Biochemist: What is the target, and where does the binder sit?

Structural biologist: It is a Chitinophaga sp. CF418 protein annotated as a tissue inhibitor of metalloproteinase, possibly just one domain. The site combines strands and loops, with hydrophobic and charged side chains. All structures and binding effects here are model predictions, not experimental findings.

Biochemist: The target sequence is: MKINIKRFAFIKYTLTTLAFFLIKANAMGCDCVMYPVKHYVKQSKNIIVARVTEVVPLDSQLYTDNWRIVVEVTKVFKGNIKVKEQLIFIKNSNCGPRFTKNDEYLLFCYRKKRKYHVYDCSYSDRVSSDIIEKIEDELKDS

The starting 69-residue minibinder is: MEFADRWKEGEFREVYILLLKLEKTDDPKEKRKIAKEIMSDAYQAAGKNGKKYDGDYEEIKLIVKELLQ

The two are predicted to dock like this:
Amino acid sequence: MKINIKRFAFIKYTLTTLAFFLIKANAMGCDCVMYPVKHYVKQSKNIIVARVTEVVPLDSQLYTDNWRIVVEVTKVFKGNIKVKEQLIFIKNSNCGPRFTKNDEYLLFCYRKKRKYHVYDCSYSDRVSSDIIEKIEDELKDS
Amino acid sequence: MEFADRWKEGEFREVYILLLKLEKTDDPKEKRKIAKEIMSDAYQAAGKNGKKYDGDYEEIKLIVKELLQ
Repeated sequence: MKINIKRFAFIKYTLTTLAFFLIKANAMGCDCVMYPVKHYVKQSKNIIVARVTEVVPLDSQLYTDNWRIVVEVTKVFKGNIKVKEQLIFIKNSNCGPRFTKNDEYLLFCYRKKRKYHVYDCSYSDRVSSDIIEKIEDELKDS
Repeated sequence: MEFADRWKEGEFREVYILLLKLEKTDDPKEKRKIAKEIMSDAYQAAGKNGKKYDGDYEEIKLIVKELLQ
């Protein structure tokens, strides 16, 4: 059996390129398995819209993506959080959105050990009318 | 150090200017102040467009780490 050198070179180049692509994908992001919006509506004790008022890097960890995020609640879909309440949480994950001061975010939240947390793999993101409509539809049916 | 040309304009323009300033700064206290501003600006700029700029943000983070050493 004669092995075609050009086919081996092409296959080797293609496999090397594919492996490089897979390595870059893993290094750049997190792999979230996304479910329908109704899953996160049922999962989350608190669902809010909030405006970011502060984005503060933790001084000792400039390179580790550790951020103190302060928000003011502007709307509540679910839970016991109040409009105009100030919430503080730590963002230290490559999953979920990055936060920009003065922008509004939809947040799927839970409370653990008296601290608020945002679900990393959720529809937490900049406000989207389509996602909000789906949240309202699910809550109406519940 | 050569910074990406694509940052000269657009969302990362202020970050680019600060990177140049950081590179020319020798005082360790002032270097850390500039680096903190770079990281805050880059984080917020990257956040404006979903995941489009995740790579740029990570690259800027590595550059800042190198310049502070």

In the first step, what does the binder substitution Lys48→Arg do?

Structural biologist: The modelled interface improves. In the binder's second helix, lysine only grazes the target's Thr100 and Arg126, whereas arginine rests against Thr100, perhaps helped by its broad, flat tip. Although binder Gln44 loses a backbone hydrogen bond to Thr100, this becomes the running best.

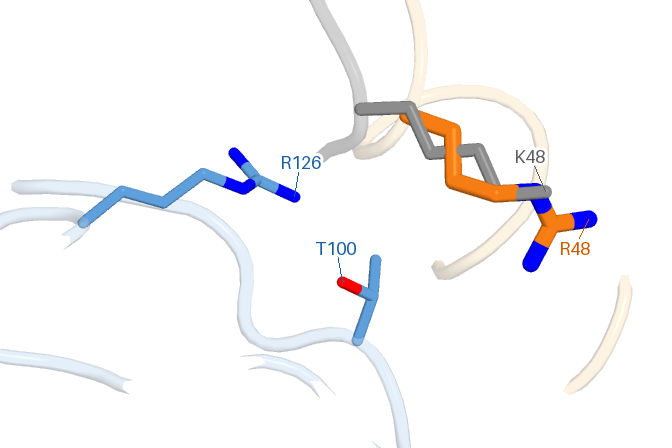
Lys48→Arg near target Thr100 and Arg126, with the old side chain gray, the new one orange and target residues blue. Throughout, dashed lines are the polar contacts of just the one model drawn; the text goes by what most predictions agree on, which may be fewer bonds.

Biochemist: What about Tyr43→Gln + Gln44→Phe + Leu68→Ala?

Structural biologist: It ranks far worse than the running best, with no reliable placement on the target. In the second helix, Tyr43 lies against the target's Val55, Trp67, Arg98 and Phe99, while Gln44 hydrogen-bonds to the target's Lys101 backbone. Third-helix Leu68 touches target Tyr63. Losing the aromatic ring or the amide could be costly, but these effects are inseparable here.

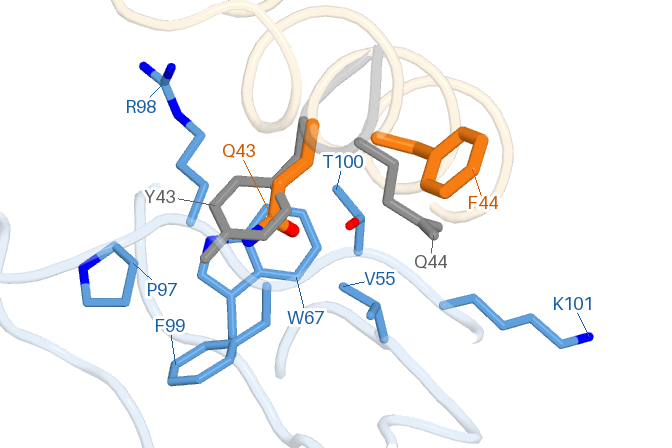
Tyr43→Gln + Gln44→Phe, overlaid on the earlier pose, near target Val55, Trp67, Arg98 and Lys101.

Biochemist: And Lys36→Glu alone?

Structural biologist: Computed binding goes down. This second-helix lysine forms a salt bridge with target Asp59 and leans on Pro57 and Leu62. Glutamate keeps only Leu62, and its negative charge probably suits Asp59 poorly. A new hydrogen bond from binder Arg32 to the target's Ser60 backbone does not compensate.

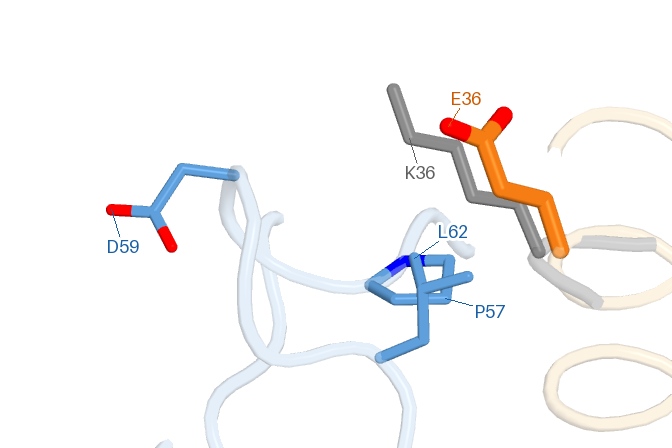
Lys36→Glu beside target Pro57, Asp59 and Leu62.

Biochemist: How does Ala35→Arg + Ser40→Pro + Leu68→Lys fare?

Structural biologist: The modelled interface deteriorates sharply, leaving the binder's position uncertain. Ala35 only brushes target Leu62, but Ser40 hydrogen-bonds to the target's Val55 backbone. Proline lacks that hydroxyl and may distort the second helix. Putting a charge at position 68, beside target Tyr63, could also contribute.

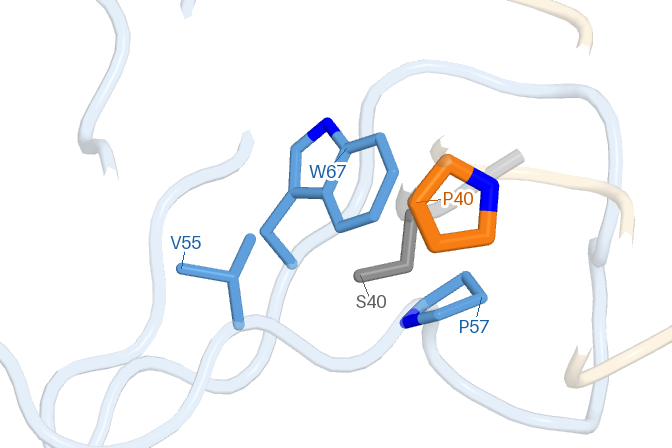
Ser40→Pro, overlaid on the earlier pose, near target Val55, Pro57 and Trp67.

Biochemist: What happens with Ala35→Val + Tyr43→Ile + Lys65→Tyr?

Structural biologist: Computed binding goes down steeply, and no dependable pose emerges. Isoleucine is hydrophobic, but lacks Tyr43's ring and cannot reproduce its hydrogen bond to the target's Phe99 backbone. Added bulk at position 35, or replacing the third-helix lysine that lies along target Tyr63, might matter too.

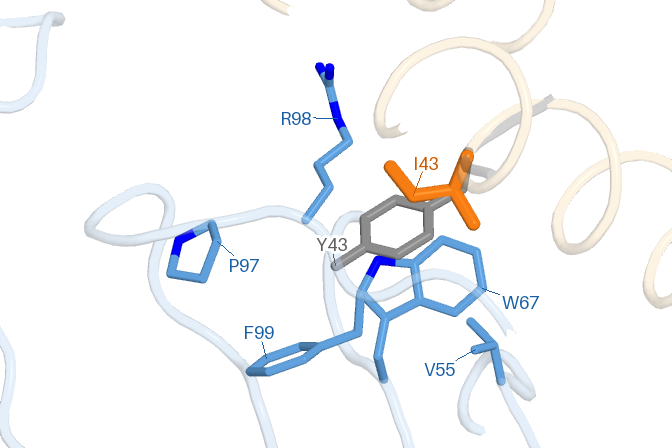
Tyr43→Ile, overlaid on the earlier pose, near target Val55, Trp67, Arg98 and Phe99.

Biochemist: And Glu37→Lys + Ala46→Leu + Lys61→Arg?

Structural biologist: This ranks better and becomes the running best. Second-helix Leu46 settles against target Arg98, which alanine hardly reaches, plausibly covering its hydrocarbon stem. Third-helix Arg61 keeps lysine's contact with target Tyr63, but trades a salt bridge with Asp65 for a hydrogen bond to Tyr63's backbone. Position 37 has no persistent target contact either way.

Elsewhere, binder Gln44 and Arg48 gain backbone hydrogen bonds to Thr100, while Lys36's salt bridge and Tyr43's hydrogen bond disappear, so neither seems essential. No single substitution can take the credit.

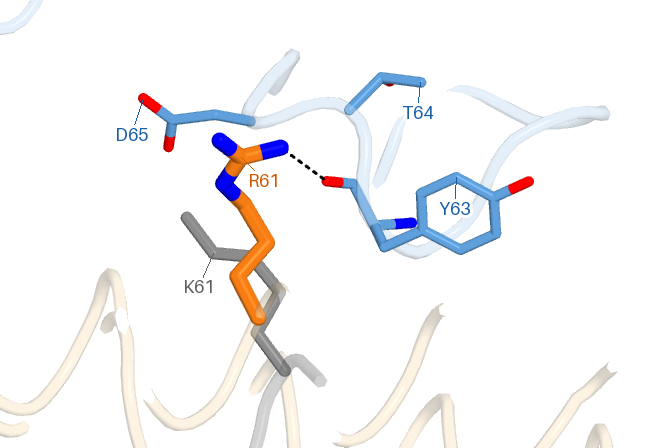
Lys61→Arg beside target Tyr63, Thr64 and Asp65.

Biochemist: What comes of Lys36→Met + Met39→Ala + Lys65→Arg?

Structural biologist: Computed binding goes up, and all three carry into the running best. Met36 keeps target Pro57 and exchanges Leu62 for Ser60, offering an uncharged chain that may suit the proline ring. Nearby, Ala39 touches target Leu62, whereas methionine touched Trp67. Arg65 spans Leu62 as well as Tyr63.

Binder Arg61 shifts from Tyr63 to hydrogen-bond with Leu62's backbone and pair with Asp65. Binder Gly50 gains a backbone hydrogen bond to Arg98, while Tyr57 loses its hydrogen bond to Trp67. The benefit may lie in this collective resettling.

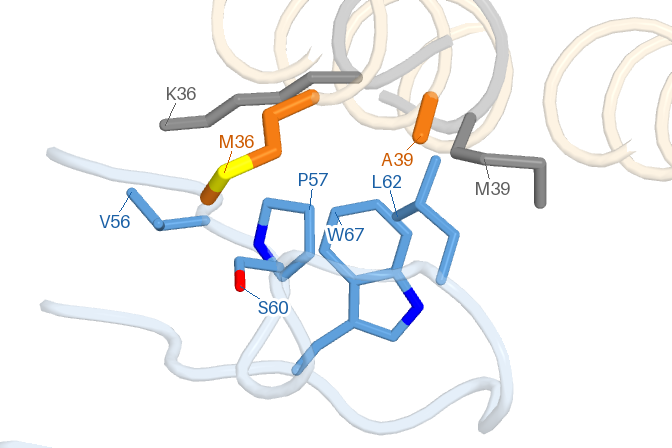
Lys36→Met + Met39→Ala near target Pro57, Ser60, Leu62 and Trp67.

Biochemist: What about Thr25→Ala + Gly47→Ala + Glu59→Ala?

Structural biologist: It ranks much worse. Binder positions 25, in a loop, and 59, in the third helix, have no lasting target contact. Second-helix Ala47 keeps glycine's backbone hydrogen bond to target Arg126 and adds contact with Arg98. However, binder Gln44 and Arg48 lose their backbone hydrogen bonds to Thr100, and Ser40 leaves Trp67. The added methyl may nudge the helix aside.

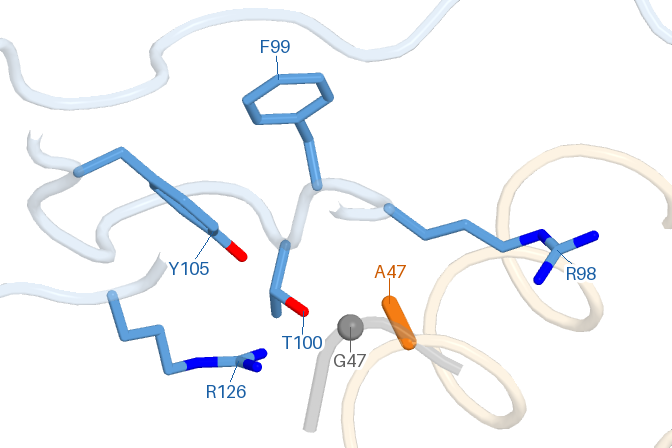
Gly47→Ala near target Arg98, Thr100 and Arg126.

Biochemist: And Gln44→Glu + Tyr57→Glu + Leu68→Tyr?

Structural biologist: The modelled interface deteriorates severely, with no trustworthy docking. Glutamate cannot donate a side-chain hydrogen bond to the target's Lys101 backbone as Gln44 can. Third-helix Tyr57 touches and hydrogen-bonds to target Asp65, which would probably repel glutamate. Leu68 by now only skims target Gln61 and Leu62, and its share is unclear.

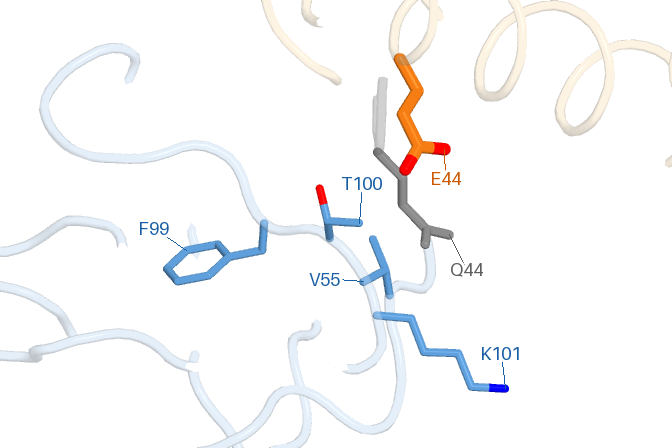
Gln44→Glu, overlaid on the earlier pose, near target Val55, Thr100 and Lys101.

Biochemist: Where does Met36→Glu + Arg48→Asn + Arg65→Lys lead?

Structural biologist: Computed binding goes down heavily, and the arrangement is unresolved. Glutamate at 36 already fared poorly alone. Asparagine may be too short to lie along target Thr100, and lysine at 65 previously reached Tyr63 without Leu62. Any of these could contribute.

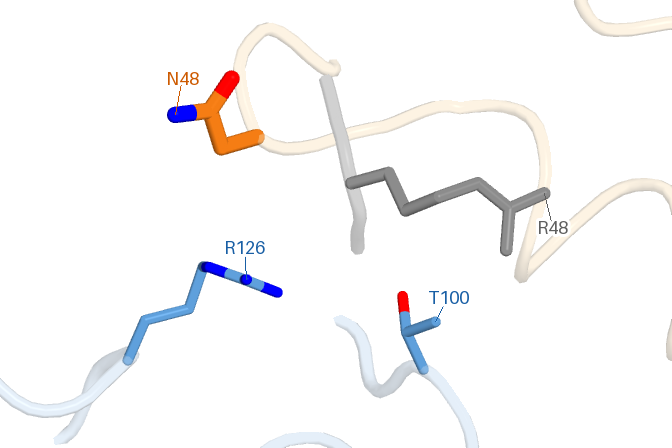
Arg48→Asn, overlaid on the earlier pose, near target Thr100 and Arg126.

Biochemist: What does Gly47→Ala do by itself?

Structural biologist: It ranks worse, though less drastically than in combination. Again alanine meets target Arg98 and binder Tyr43 regains its hydrogen bond to Phe99, while the backbone bonds to Thr100 and Ser40's contact with Trp67 vanish. Glycine apparently allows a closer fit. The contacts do not explain the earlier combination's additional loss.

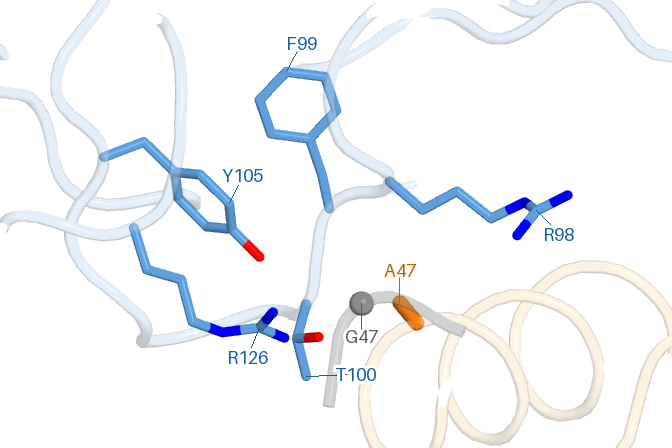
Gly47→Ala beside target Arg98, Phe99, Thr100 and Arg126.

Biochemist: How about Arg32→Tyr + Met36→Gln + Tyr57→Lys?

Structural biologist: The modelled interface deteriorates greatly, and the binder cannot be placed with confidence. Second-helix Arg32 has only marginal contact with target Ser60. Glutamine is more polar than methionine beside target Pro57. Lysine could in principle pair with target Asp65, but sacrifices Tyr57's ring, so complementary charge does not rescue this combination.

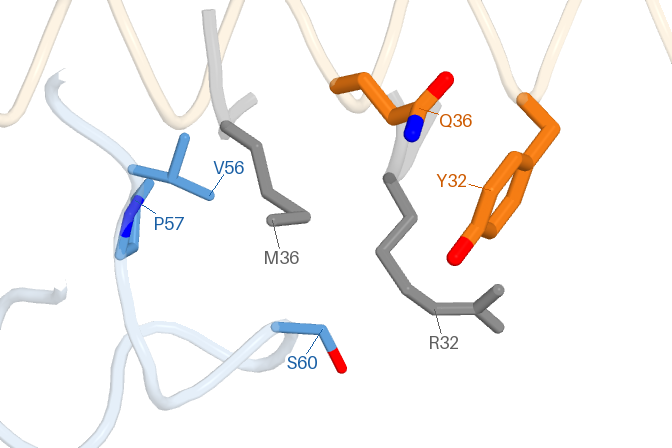
Arg32→Tyr + Met36→Gln, overlaid on the earlier pose, near target Val56, Pro57 and Ser60.

Biochemist: And Ala39→Tyr + Tyr43→Leu + Gln44→Pro?

Structural biologist: It ranks far worse, without a credible pose. Tyrosine might crowd target Leu62, leucine offers less surface than Tyr43 to Val55 and Trp67, and proline removes Gln44's amide while straining the helix. Every replacement of Tyr43 so far has fared badly, though always alongside other substitutions.

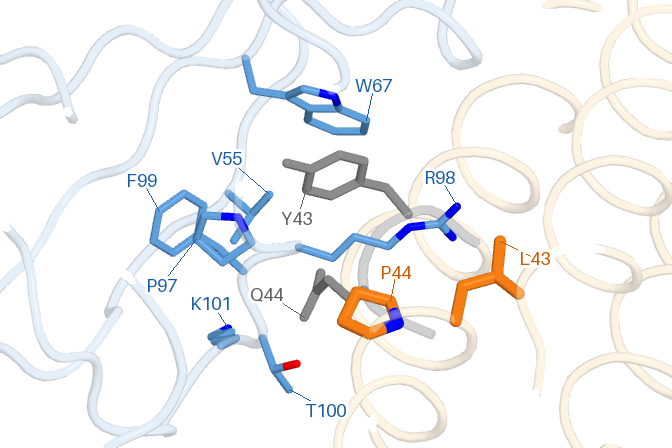
Tyr43→Leu + Gln44→Pro near target Val55, Trp67, Thr100 and Lys101.

Biochemist: What is the effect of Asp54→Gln?

Structural biologist: Computed binding goes down. This third-helix aspartate forms a salt bridge with target Arg98, which neutral glutamine scarcely touches. Binder Gly50 also loses its backbone hydrogen bond to Arg98, suggesting that the charge holds the arginine in place. Binder Glu58 no longer sits near the like-charged Asp65, but that is not enough to offset the loss.

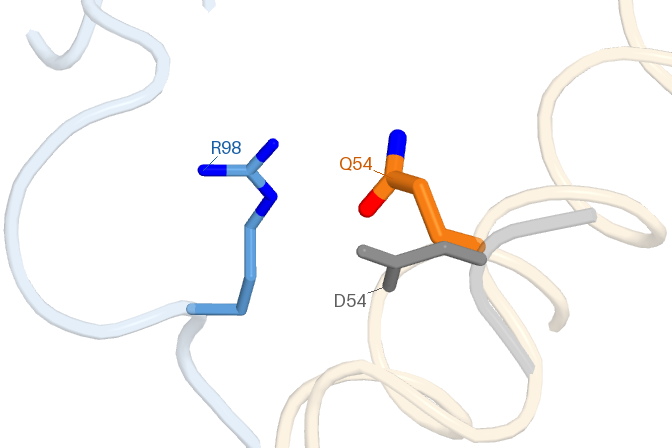
Asp54→Gln beside target Arg98.

Biochemist: And Ala35→Tyr + Ala39→Pro + Asp54→Leu?

Structural biologist: The modelled interface deteriorates drastically, with no well-defined complex. Leucine cannot form the salt bridge to target Arg98. Near target Leu62, tyrosine adds bulk and proline may kink the second helix, so the damage could have several sources.

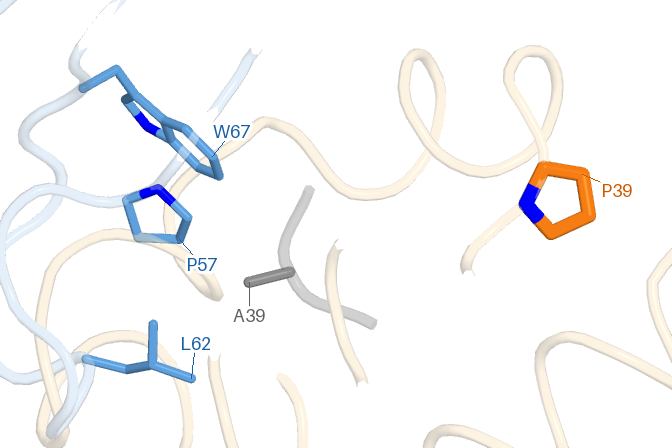
Ala39→Pro, overlaid on the earlier pose, near target Pro57, Leu62 and Trp67.

Biochemist: What about Leu46→Thr + Arg61→Tyr + Arg65→Lys?

Structural biologist: It ranks much worse, and its orientation is uncertain. Arg61 hydrogen-bonds to the backbone of target Leu62 and Thr64 and pairs with Asp65, a network neutral tyrosine is unlikely to reproduce. Threonine offers less hydrophobic surface to target Arg98, and lysine may cover less of Leu62.

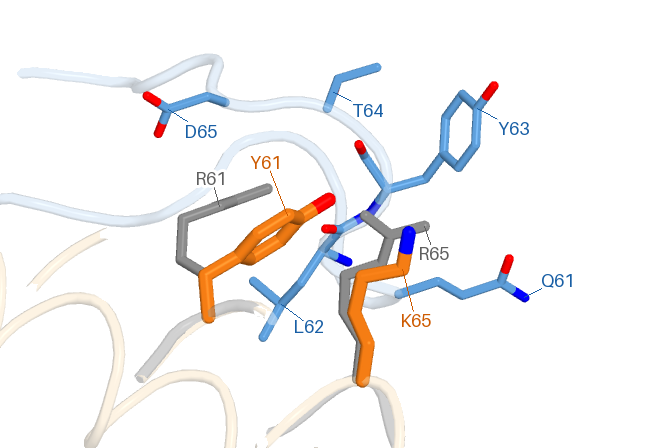
Arg61→Tyr + Arg65→Lys, overlaid on the earlier pose, near target Leu62, Tyr63, Thr64 and Asp65.

Biochemist: Which design is best overall?

Structural biologist: The one carrying Lys36→Met + Glu37→Lys + Met39→Ala + Ala46→Leu + Lys48→Arg + Lys61→Arg + Lys65→Arg. It ranks far better than the start, with a confidently predicted interface.

Its sequence is: MEFADRWKEGEFREVYILLLKLEKTDDPKEKRKIAMKIASDAYQALGRNGKKYDGDYEEIRLIVRELLQ

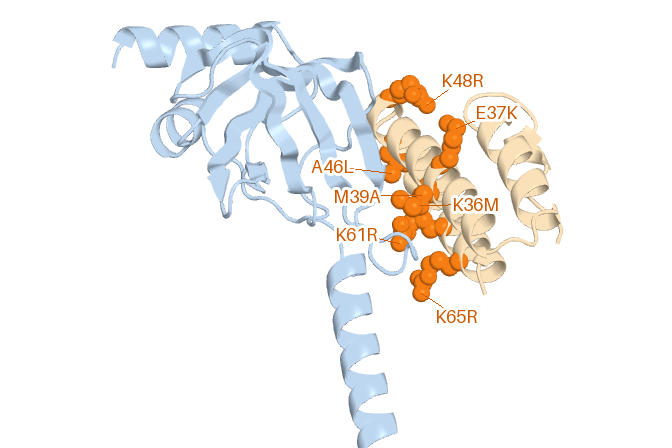
The final complex, with the target pale blue, the binder pale orange and side chains differing from the start as orange spheres.

Biochemist: So what does this target want from a binder?

Structural biologist: On the binder's second helix, the predictions favor aromatic Tyr43 against target Val55, Trp67, Arg98 and Phe99, with Ser40 and Gln44 hydrogen-bonding to the target backbone. They favor tiny Gly47, long Arg48 beside Thr100, hydrophobic Met36 and Leu46, and small Ala39. On the third helix, they favor acidic Asp54 opposite target Arg98, Tyr57 and Arg61 at Asp65, and Arg65 across Leu62 and Tyr63.

Single substitutions support the choices at 47, 48 and 54 and argue against glutamate at 36; the rest is inferred from combinations and contacts. The predictions therefore favor avoiding an acid at 36, even a methyl at 47, loss of charge at 54 and, more tentatively, prolines in the second helix or removal of the rings at 43 and 57.